# Mutating a nanobody against Alteribacter thioredoxin

A phenylalanine was the lone aromatic residue at the binding site on Alteribacter thioredoxin, set among helical isoleucines and bordered by charged side chains. All structures and binding outcomes here came from computed models of the complex, not from measurement.

Target sequence: MIECSNEENLIKGIEQNKAIVYFYTPMCGTCALANRFLEMTEPLVEENITIYKSNIAFFPTISRAFKVESVPCAVFIEDGKPVEKMYAFQSVTNVYEQIRLFSNRRDTS

Starting nanobody sequence: EVQLQASGGGLVQAGGSLRLSCAASRSSPQAVVMGWYRQAPGKQRELVASITLLGKTNYPDSVKGRFAISRDNAENTVYLQMNSLKPEDTAVYYCNTPASSRAGFWGQGTQVTVSS

Backbone model:
């Protein structure tokens, strides 16, 4: 995952490509678990999908525009817009399945 | 694929002003970057203004100081204020995102005609 340091850099990273933006806060137990699930699934993710890791405290404008209501939250980005959000990570298997479905959105499954 | 439709074009005298608008559904997700593009007959389509969710703007030198892009996030609408218009600004104007622009998805646009 790529740690993103500010809102301008995040915009540049997500305006052109399929991406996942993982919002977290430090000292958050559920965020720490979600981070582990993402780390374990990332090697299985297609090369064209970048996962950004973003401390939500530094992203007030973007998180508000994406209507992120709590952390941890993974926001799935296509065409410079949020197309889906995930709050309940649940397991490594569930996280992998959700990323796989996002990768295959052009399919009719 | 939702194509954005620009409006507000028309015929105006040189030195005049026009304000273009581009509204998406208020229920649609907000794009992180929006742009205004134009295409004159026989020319390639060109970017004339862009704006991010943060309010950062960018303009080519040909319109800098004369054109101003803005966005109203509550209305999910982007505007282009065009001042000090010149005959060479005559074109069809389009609003789009960088991703949709690269993919070749365009609405019909709005005609701006500047007479001398």
């Amino acid at each position: 995952m790529i740690e993103c340091s500010n809102e301008e850099n995040l915009i540049k990273g997500i305006e052109q490509n399929k991406a996942i933006v993982y919002f977290y806060t430090p000292m958050c137990g559920t965020c720490a678990l979600a981070n582990r699930f993402l780390e374990m699934t990332e090697p299985l993710v297609e090369e064209n999908i970048t996962i950004y890791k973003s401390n939500i405290a530094f992203f007030p404008t973007i998180s508000r525009a994406f209507k992120v209501e709590s952390v941890p939250c993974a926001v799935f980005i296509e065409d410079g817009k949020p197309v889906e959000k995930m709050y309940a990570f649940q397991s490594v298997t569930n996280v992998y399945e959700q990323i796989r479905l996002f990768s295959n959105r052009r399919d009719t499954s | 694929e939702v194509q954005l439709q620009a409006s507000g074009g028309g015929l105006v005298q040189a030195g005049g002003s026009l304000r273009l608008s581009c509204a998406a559904s208020r229920s649609s997700p907000q794009a992180v970057v929006m742009g205004w593009y134009r295409q004159a007959p026989g020319k390639q389509r060109e970017l004339v203004a862009s704006i991010t969710l943060l309010g950062k703007t960018n303009y080519p030198d040909s319109v800098k100081g004369r054109f101003a892009i803005s966005r109203d996030n509550a209305e999910n609408t982007v505007y282009l204020q065009m001042n000090s218009l010149k005959p060479e600004d005559t074109a069809v104007y389009y609003c789009n995102t960088p991703a949709s622009s690269r993919a070749g998805f365009w609405g019909q646009g709005t005609q701006v005609t500047v007479s001398s």

Numbering ran sequentially along each chain, without an antibody scheme. At the start, binder Val32 in CDR1 lay against target Phe66, Ile11, Ile14 and Glu15, and its backbone hydrogen-bonded to that of target Gly80. CDR2 covered the helical surface around target Ile11 and Ala65, while CDR3 reached target Asp79. A script chose the mutations, all in the binder, applying each set to the best design so far.

Trial 1. Pro29Ala, Leu53Ile, Leu54Glu and Ser100Arg spanned all three binding loops. Pro29 had touched target Lys81 and Pro82, Leu53 target Ala65, Leu54 target Glu7, Glu8, Ile11 and Thr61, and Ser100 target Asp79. Relative to the starting design, the mutations greatly weakened the predicted association. No reliable pose emerged. A carboxylate beside two target glutamates was a plausible cause, though it was not tested alone.

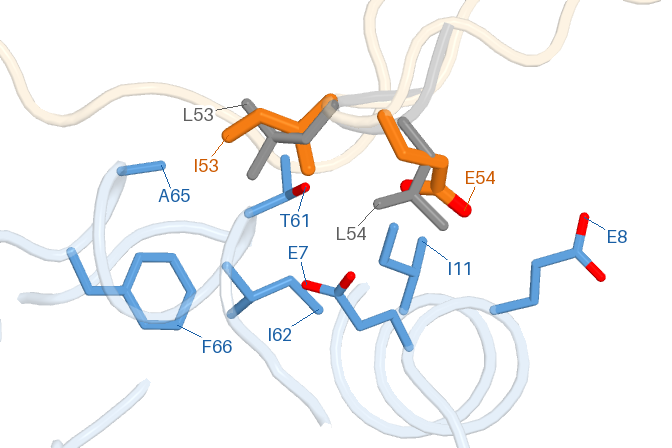
Leu54Glu and Leu53Ile overlaid on the earlier pose near target Glu7, Glu8 and Ala65, with old side chains gray, new ones orange and target residues blue. In every panel, a dashed line is a polar contact in that particular model; the description keeps to bonds found in a majority of the models.

Trial 2. Val32Arg replaced the valine beside target Phe66, and Leu53Val shortened the leucine on target Ala65. Their computed effect was to reduce binding sharply. The nanobody could not be placed with confidence, probably because a long, charged arginine suited the hydrophobic patch poorly.

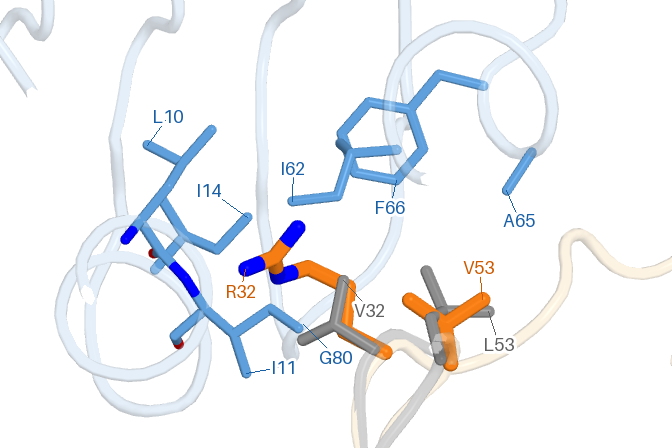
Val32Arg and Leu53Val overlaid near target Ile11, Ile14 and Phe66.

Trial 3. Ala31Pro and Thr52Asn changed residues touching target Lys81 and Ile11, respectively, while Ala99Leu and Ser100Glu changed two contacting target Asp79. With these swapped in, the nanobody ended up a stronger predicted binder, and all four were carried forward. Pro31 and Asn52 kept the old partners, but the pose shifted. Leu99 met target Glu78 and Lys81, and Glu100 formed a salt bridge with that lysine. Binder Pro29 moved onto target Phe66 and Lys67, Arg26 gained a backbone hydrogen bond to target Lys67, and Arg102 traded its bond to target Gln16 for a salt bridge with Asp79. Better charge pairing and packing probably both contributed.

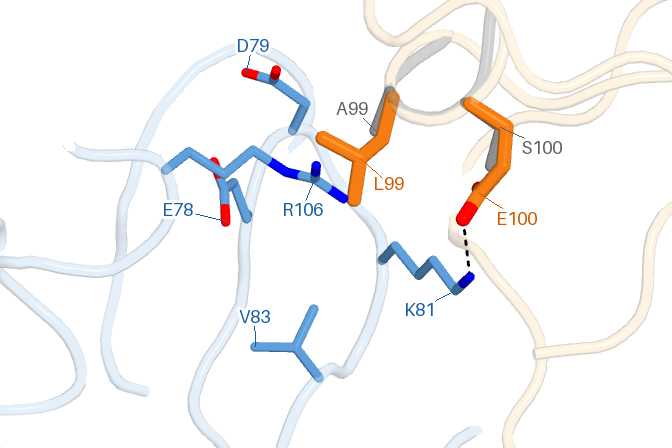
Ala99Leu and Ser100Glu in the new pose, near target Glu78, Asp79 and Lys81.

Trial 4. Ser28Asp, Pro29Gly, Glu100Asn and Ala103Ser came next. Ser28 had grazed target Ala65 and Lys67, Pro29 had rested on target Phe66, Lys67 and Pro82, and Glu100 had paired with target Lys81; Ala103 had no lasting partner. This variant was expected to bind far more weakly than the best design so far. In a shifted pose, Asp28 neared target Glu84, Gly29 made only glancing contact, Asn100 disengaged, and backbone bonds to target Ala65 and Lys67 disappeared. Repulsion, a looser CDR1 and the missing salt bridge were all plausible causes.

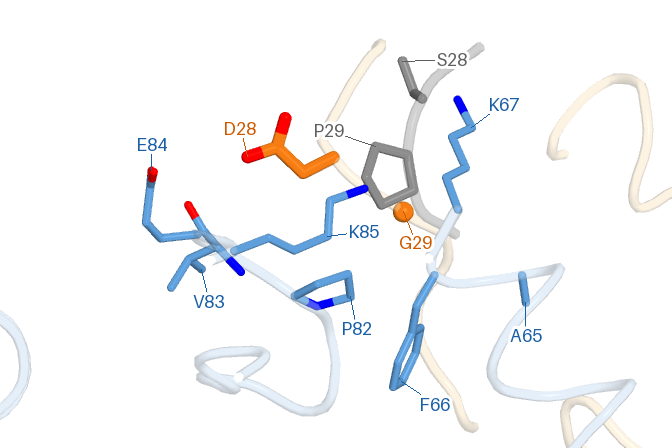
Pro29Gly and Ser28Asp near target Phe66, Lys67 and Glu84.

Trial 5. Pro31Leu, Asn52Leu, Leu53Val and Leu99Met were combined. Pro31 had touched target Lys81, Asn52 target Ile11, Leu53 target Ile62 and Ala65, and Leu99 target Glu78 and Lys81. Following these mutations, the modelled complex was much less stable and had no dependable arrangement. Every replacement was hydrophobic, suggesting that shape mattered as well as nonpolar surface.

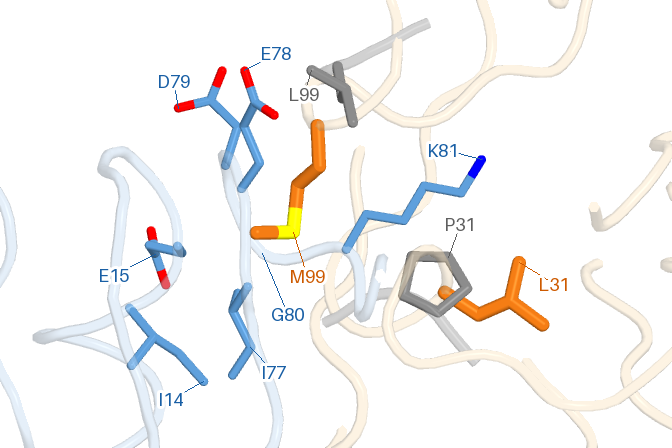
Leu99Met and Pro31Leu overlaid near target Glu78, Gly80 and Lys81.

Trial 6. Pro31Lys and Glu100Asp changed two partners of target Lys81, Leu53Asp replaced the contact with target Ile62 and Ala65, and Arg102Tyr removed the charge paired with target Asp79. Relative to the best design so far, they severely weakened the predicted association. The pose was unresolved. Lysine beside a target lysine, and aspartate on a nonpolar surface, both looked unfavorable.

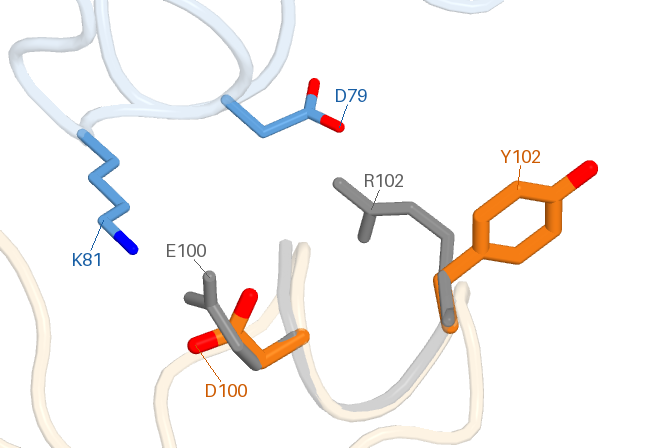
Arg102Tyr and Glu100Asp overlaid near target Asp79 and Lys81.

Trial 7. Pro29Glu, Gln30Val and Val32Gln in CDR1 accompanied Leu99Tyr in CDR3. Pro29 and Val32 had shared target Phe66, Gln30 had bonded backbone to backbone with target Ala65, and Leu99 had touched target Glu78 and Lys81. The net effect was a steep reduction in computed binding. No trustworthy pose remained, perhaps because polar side chains replaced both nonpolar partners of the phenylalanine.

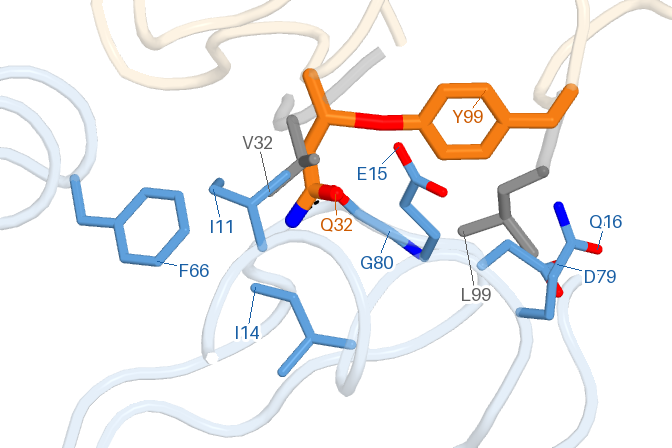
Val32Gln and Leu99Tyr with target Ile11, Ile14, Phe66 and Asp79.

Trial 8. Pro31Ser changed the CDR1 residue against target Lys81, and Ala103Ser a CDR3 residue with no persistent contact. Swapping in the serines gave a stronger predicted binder, which became the best design so far. Ser31 still touched the lysine and Ser103 remained free, so the contacts did not explain the gain.

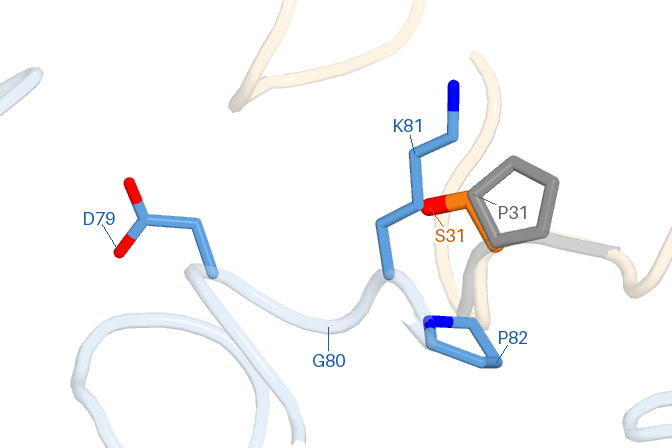
Pro31Ser near target Gly80, Lys81 and Pro82.

Trial 9. Ser27Glu altered a residue that had brushed target Lys67, and Pro29Tyr the proline on target Phe66, Lys67 and Pro82. The variant was expected to bind more weakly than the best design so far. Glu27 made a backbone hydrogen bond to target Lys67, and Tyr29 kept the proline's partners while adding target Lys85. However, binder Ser31 left target Lys81. The proline's shaping of the loop may have been worth more than the added contacts.

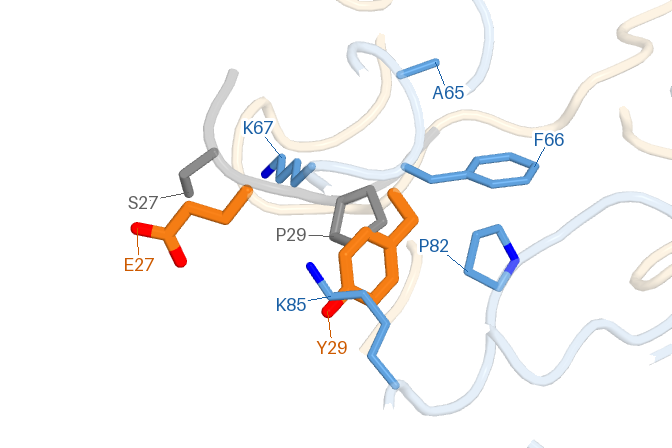
Pro29Tyr and Ser27Glu near target Phe66, Lys67 and Lys85.

Trial 10. Ser27Asn, Ser28Phe, Val33Leu and Arg102Leu were applied together. The serines had skimmed target Lys67, Val33 had grazed target Glu15, and Arg102 had paired with target Asp79. Afterward, the predicted complex was far less stable. Phe28 and Leu33 settled against target Lys81 and Glu15, respectively, but Asn27 was free and Leu102 scarcely engaged. Binder Pro29 left target Phe66 and Lys67, and Arg26 lost its backbone bond. The new packing apparently could not repay these losses and the broken salt bridge.

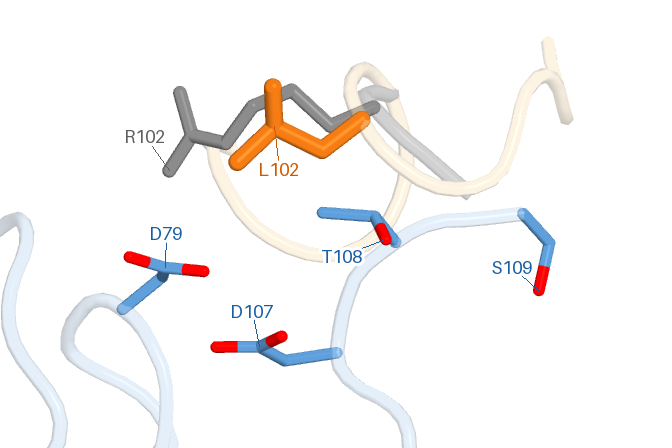
Arg102Leu near target Asp79 and Ser109.

Trial 11. Ser31Lys and Val33Ile flanked binder Val32, where the old residues had touched target Lys81 and, faintly, Glu15. Compared with the best design so far, the pair greatly weakened the modelled association. No convincing pose was found. Isoleucine was the milder substitution, so suspicion fell on the bulk and charge of Lys31 beside the target lysine.

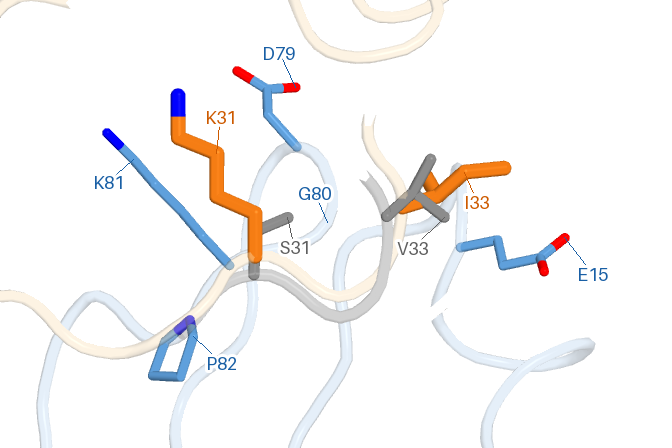
Ser31Lys and Val33Ile with target Glu15 and Lys81.

Trial 12. Val33Asn in CDR1 and Pro98Arg in CDR3 replaced residues in marginal contact with target Glu15 and Asp79, respectively. What they did was reduce predicted binding. Asn33 hydrogen-bonded to target Glu15, and Arg98 formed salt bridges with target Asp79 and Asp107. Yet binder Leu99 lost its packing and Glu100 its bridge to target Lys81, suggesting that the new interactions displaced more useful ones.

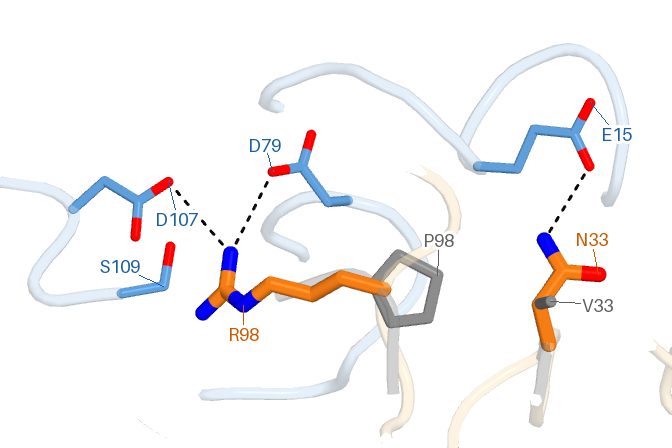
Pro98Arg and Val33Asn near target Glu15, Asp79 and Asp107.

Trial 13. Ser31Leu enlarged the residue on target Lys81, while Leu54Asn changed the CDR2 contact with target Glu7, Glu8, Ile11 and Thr61. With both in place, the nanobody ended up a much weaker predicted binder, with no settled pose. Crowding at position 31 or lost hydrophobic cover at position 54 could have been responsible.

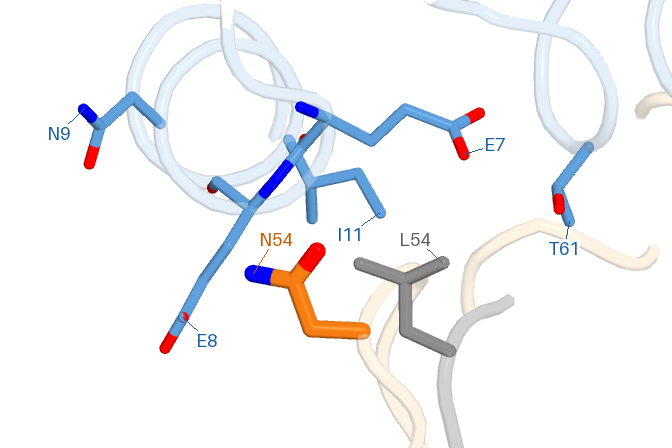
Leu54Asn overlaid near target Glu7, Glu8, Ile11 and Thr61.

Trial 14. Ser28Phe replaced a light contact with target Ala65 and Lys67, and Leu54Asp the leucine over target Ile11 and its neighboring glutamates. Far weaker binding was expected than for the best design so far. The nanobody's placement was uncertain. Together with the glutamate and asparagine variants, this suggested that position 54 needed a nonpolar side chain.

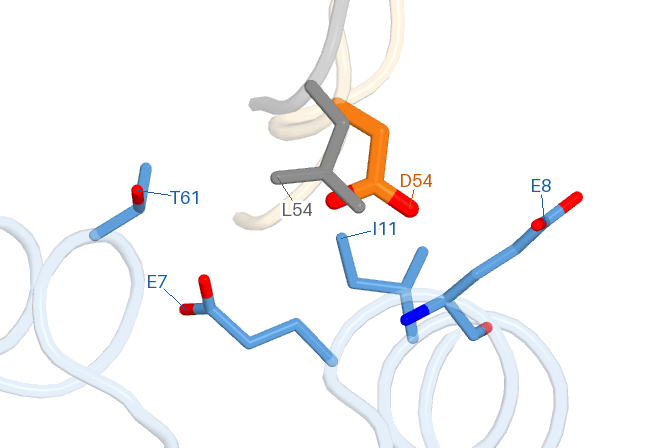
Leu54Asp overlaid near target Glu7, Glu8 and Ile11.

Trial 15. Leu99His and Arg102Ile changed the CDR3 packing against target Glu78 and Lys81 and the salt bridge to target Asp79. Following these mutations, the computed complex was less stable. His99 hydrogen-bonded to target Glu78 and also touched Asp79, Lys81 and Arg106. Ile102 hardly reached the target, and binder Ser31 lost its contact. The missing charge pair probably outweighed anything the histidine added.

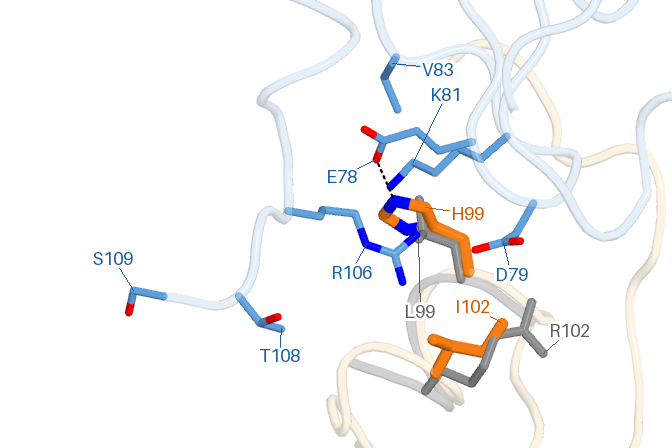
Leu99His and Arg102Ile near target Glu78, Asp79 and Arg106.

Trial 16. Leu99Tyr and Arg102Lys revisited the same partners of target Glu78, Lys81 and Asp79. They left the predicted association essentially unaltered, and the best design so far was retained. Tyr99 kept the leucine's contacts, added target Val83 and Arg106, and hydrogen-bonded to target Arg105, although binder Ser31 again lost its contact. Lys102 preserved the salt bridge, suggesting that positive charge mattered more there than arginine itself.

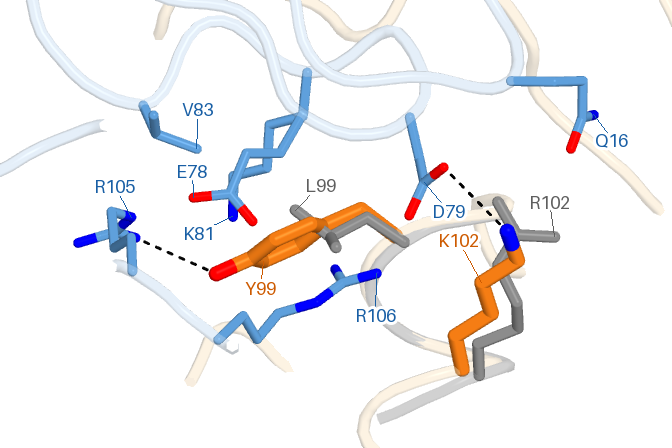
Leu99Tyr and Arg102Lys near target Glu78, Asp79 and Arg105.

Trial 17. Leu53Phe enlarged the CDR2 residue on target Ile62 and Ala65, and Arg102Asp reversed the charge facing target Asp79. Swapping these in produced a far weaker predicted binder. Phe53 exchanged target Ile62 for Thr61, while Asp102 sat close to the target aspartate. Repulsion in place of attraction was the likeliest explanation, though the aromatic ring may have contributed.

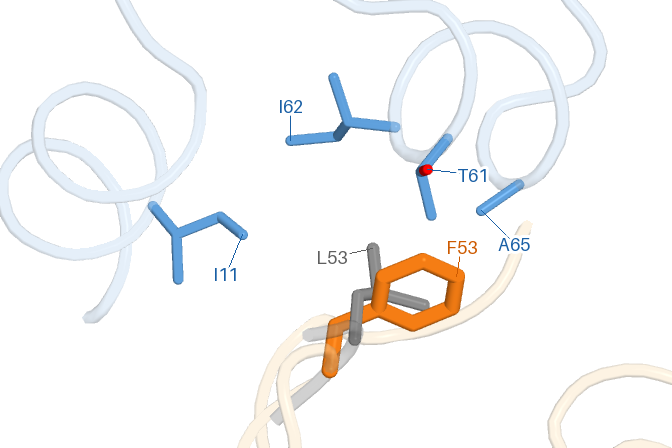
Leu53Phe near target Thr61, Ile62 and Ala65.

Trial 18. Val32Trp, Leu53Met, Leu54Thr and Leu99Pro replaced aliphatic residues whose target partners included Phe66, Ile62, Ile11 and Lys81, respectively. The variant was expected to bind much more weakly than the best design so far. It had no credible pose. Tryptophan may have been too large for the valine's place, but the four effects could not be separated.

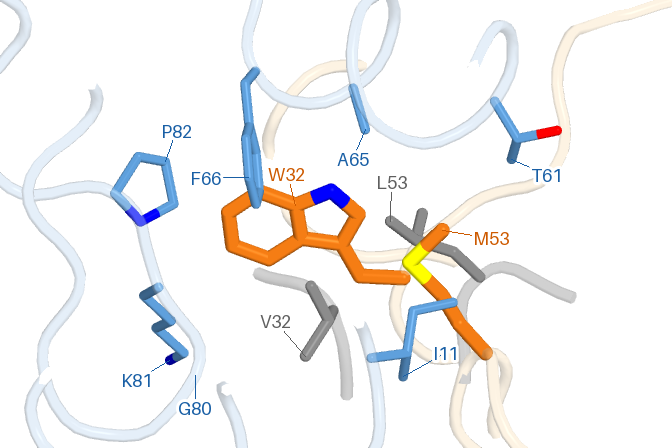
Val32Trp and Leu53Met with target Ile11, Ala65 and Phe66.

Trial 19. Ser31Ala and Glu100Gly changed two partners of target Lys81, while Thr57Ala and Ser103Ala changed residues without regular contacts. Following these mutations, the modelled complex was much less stable. Ala31 only brushed target Gly80, Gly100 disengaged, and binder Pro29 lost target Lys67. A salt bridge from binder Lys56 to target Glu8 appeared, but seemingly could not offset the loosened hold on target Lys81.

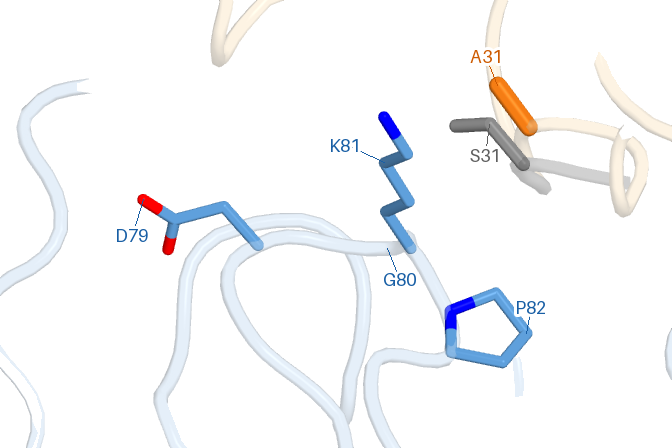
Ser31Ala near target Gly80 and Lys81.

The best design overall came from trial 8 and carried Ala31Ser, Thr52Asn, Ala99Leu, Ser100Glu and Ala103Ser relative to the start. It was predicted to bind better than the starting nanobody, with moderate confidence in its interface.

Final sequence: EVQLQASGGGLVQAGGSLRLSCAASRSSPQSVVMGWYRQAPGKQRELVASINLLGKTNYPDSVKGRFAISRDNAENTVYLQMNSLKPEDTAVYYCNTPLESRSGFWGQGTQVTVSS

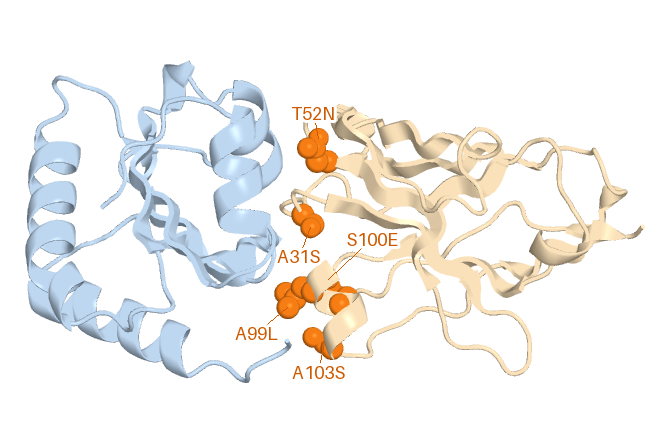
The final complex, with the target pale blue, the binder pale orange and side chains differing from the start as orange spheres.

The predictions favored a compact hydrophobic center on the binder: Val32 against target Ile11, Ile14 and Phe66, Pro29 against target Phe66 and Pro82, Leu53 on target Ile62 and Ala65, and Leu54 over target Ile11. Backbone hydrogen bonds tied binder Arg26, Gln30 and Val32 to target Lys67, Ala65 and Gly80, respectively. Along the target's charged loop, they favored complementary charges, with Glu100 facing target Lys81 and arginine or lysine at position 102 facing target Asp79. A small residue such as serine suited binder position 31, while position 99 accepted leucine or, alongside Lys102, tyrosine.

The models disfavored polar or bulky replacements for binder Val32, polar residues at 54, leucine or lysine at 31, replacement of Pro29 or Leu53, and loss of the charges at 100 and 102. Added contacts did not help when established ones were lost. Because every trial combined mutations, these preferences for individual positions remained inferences.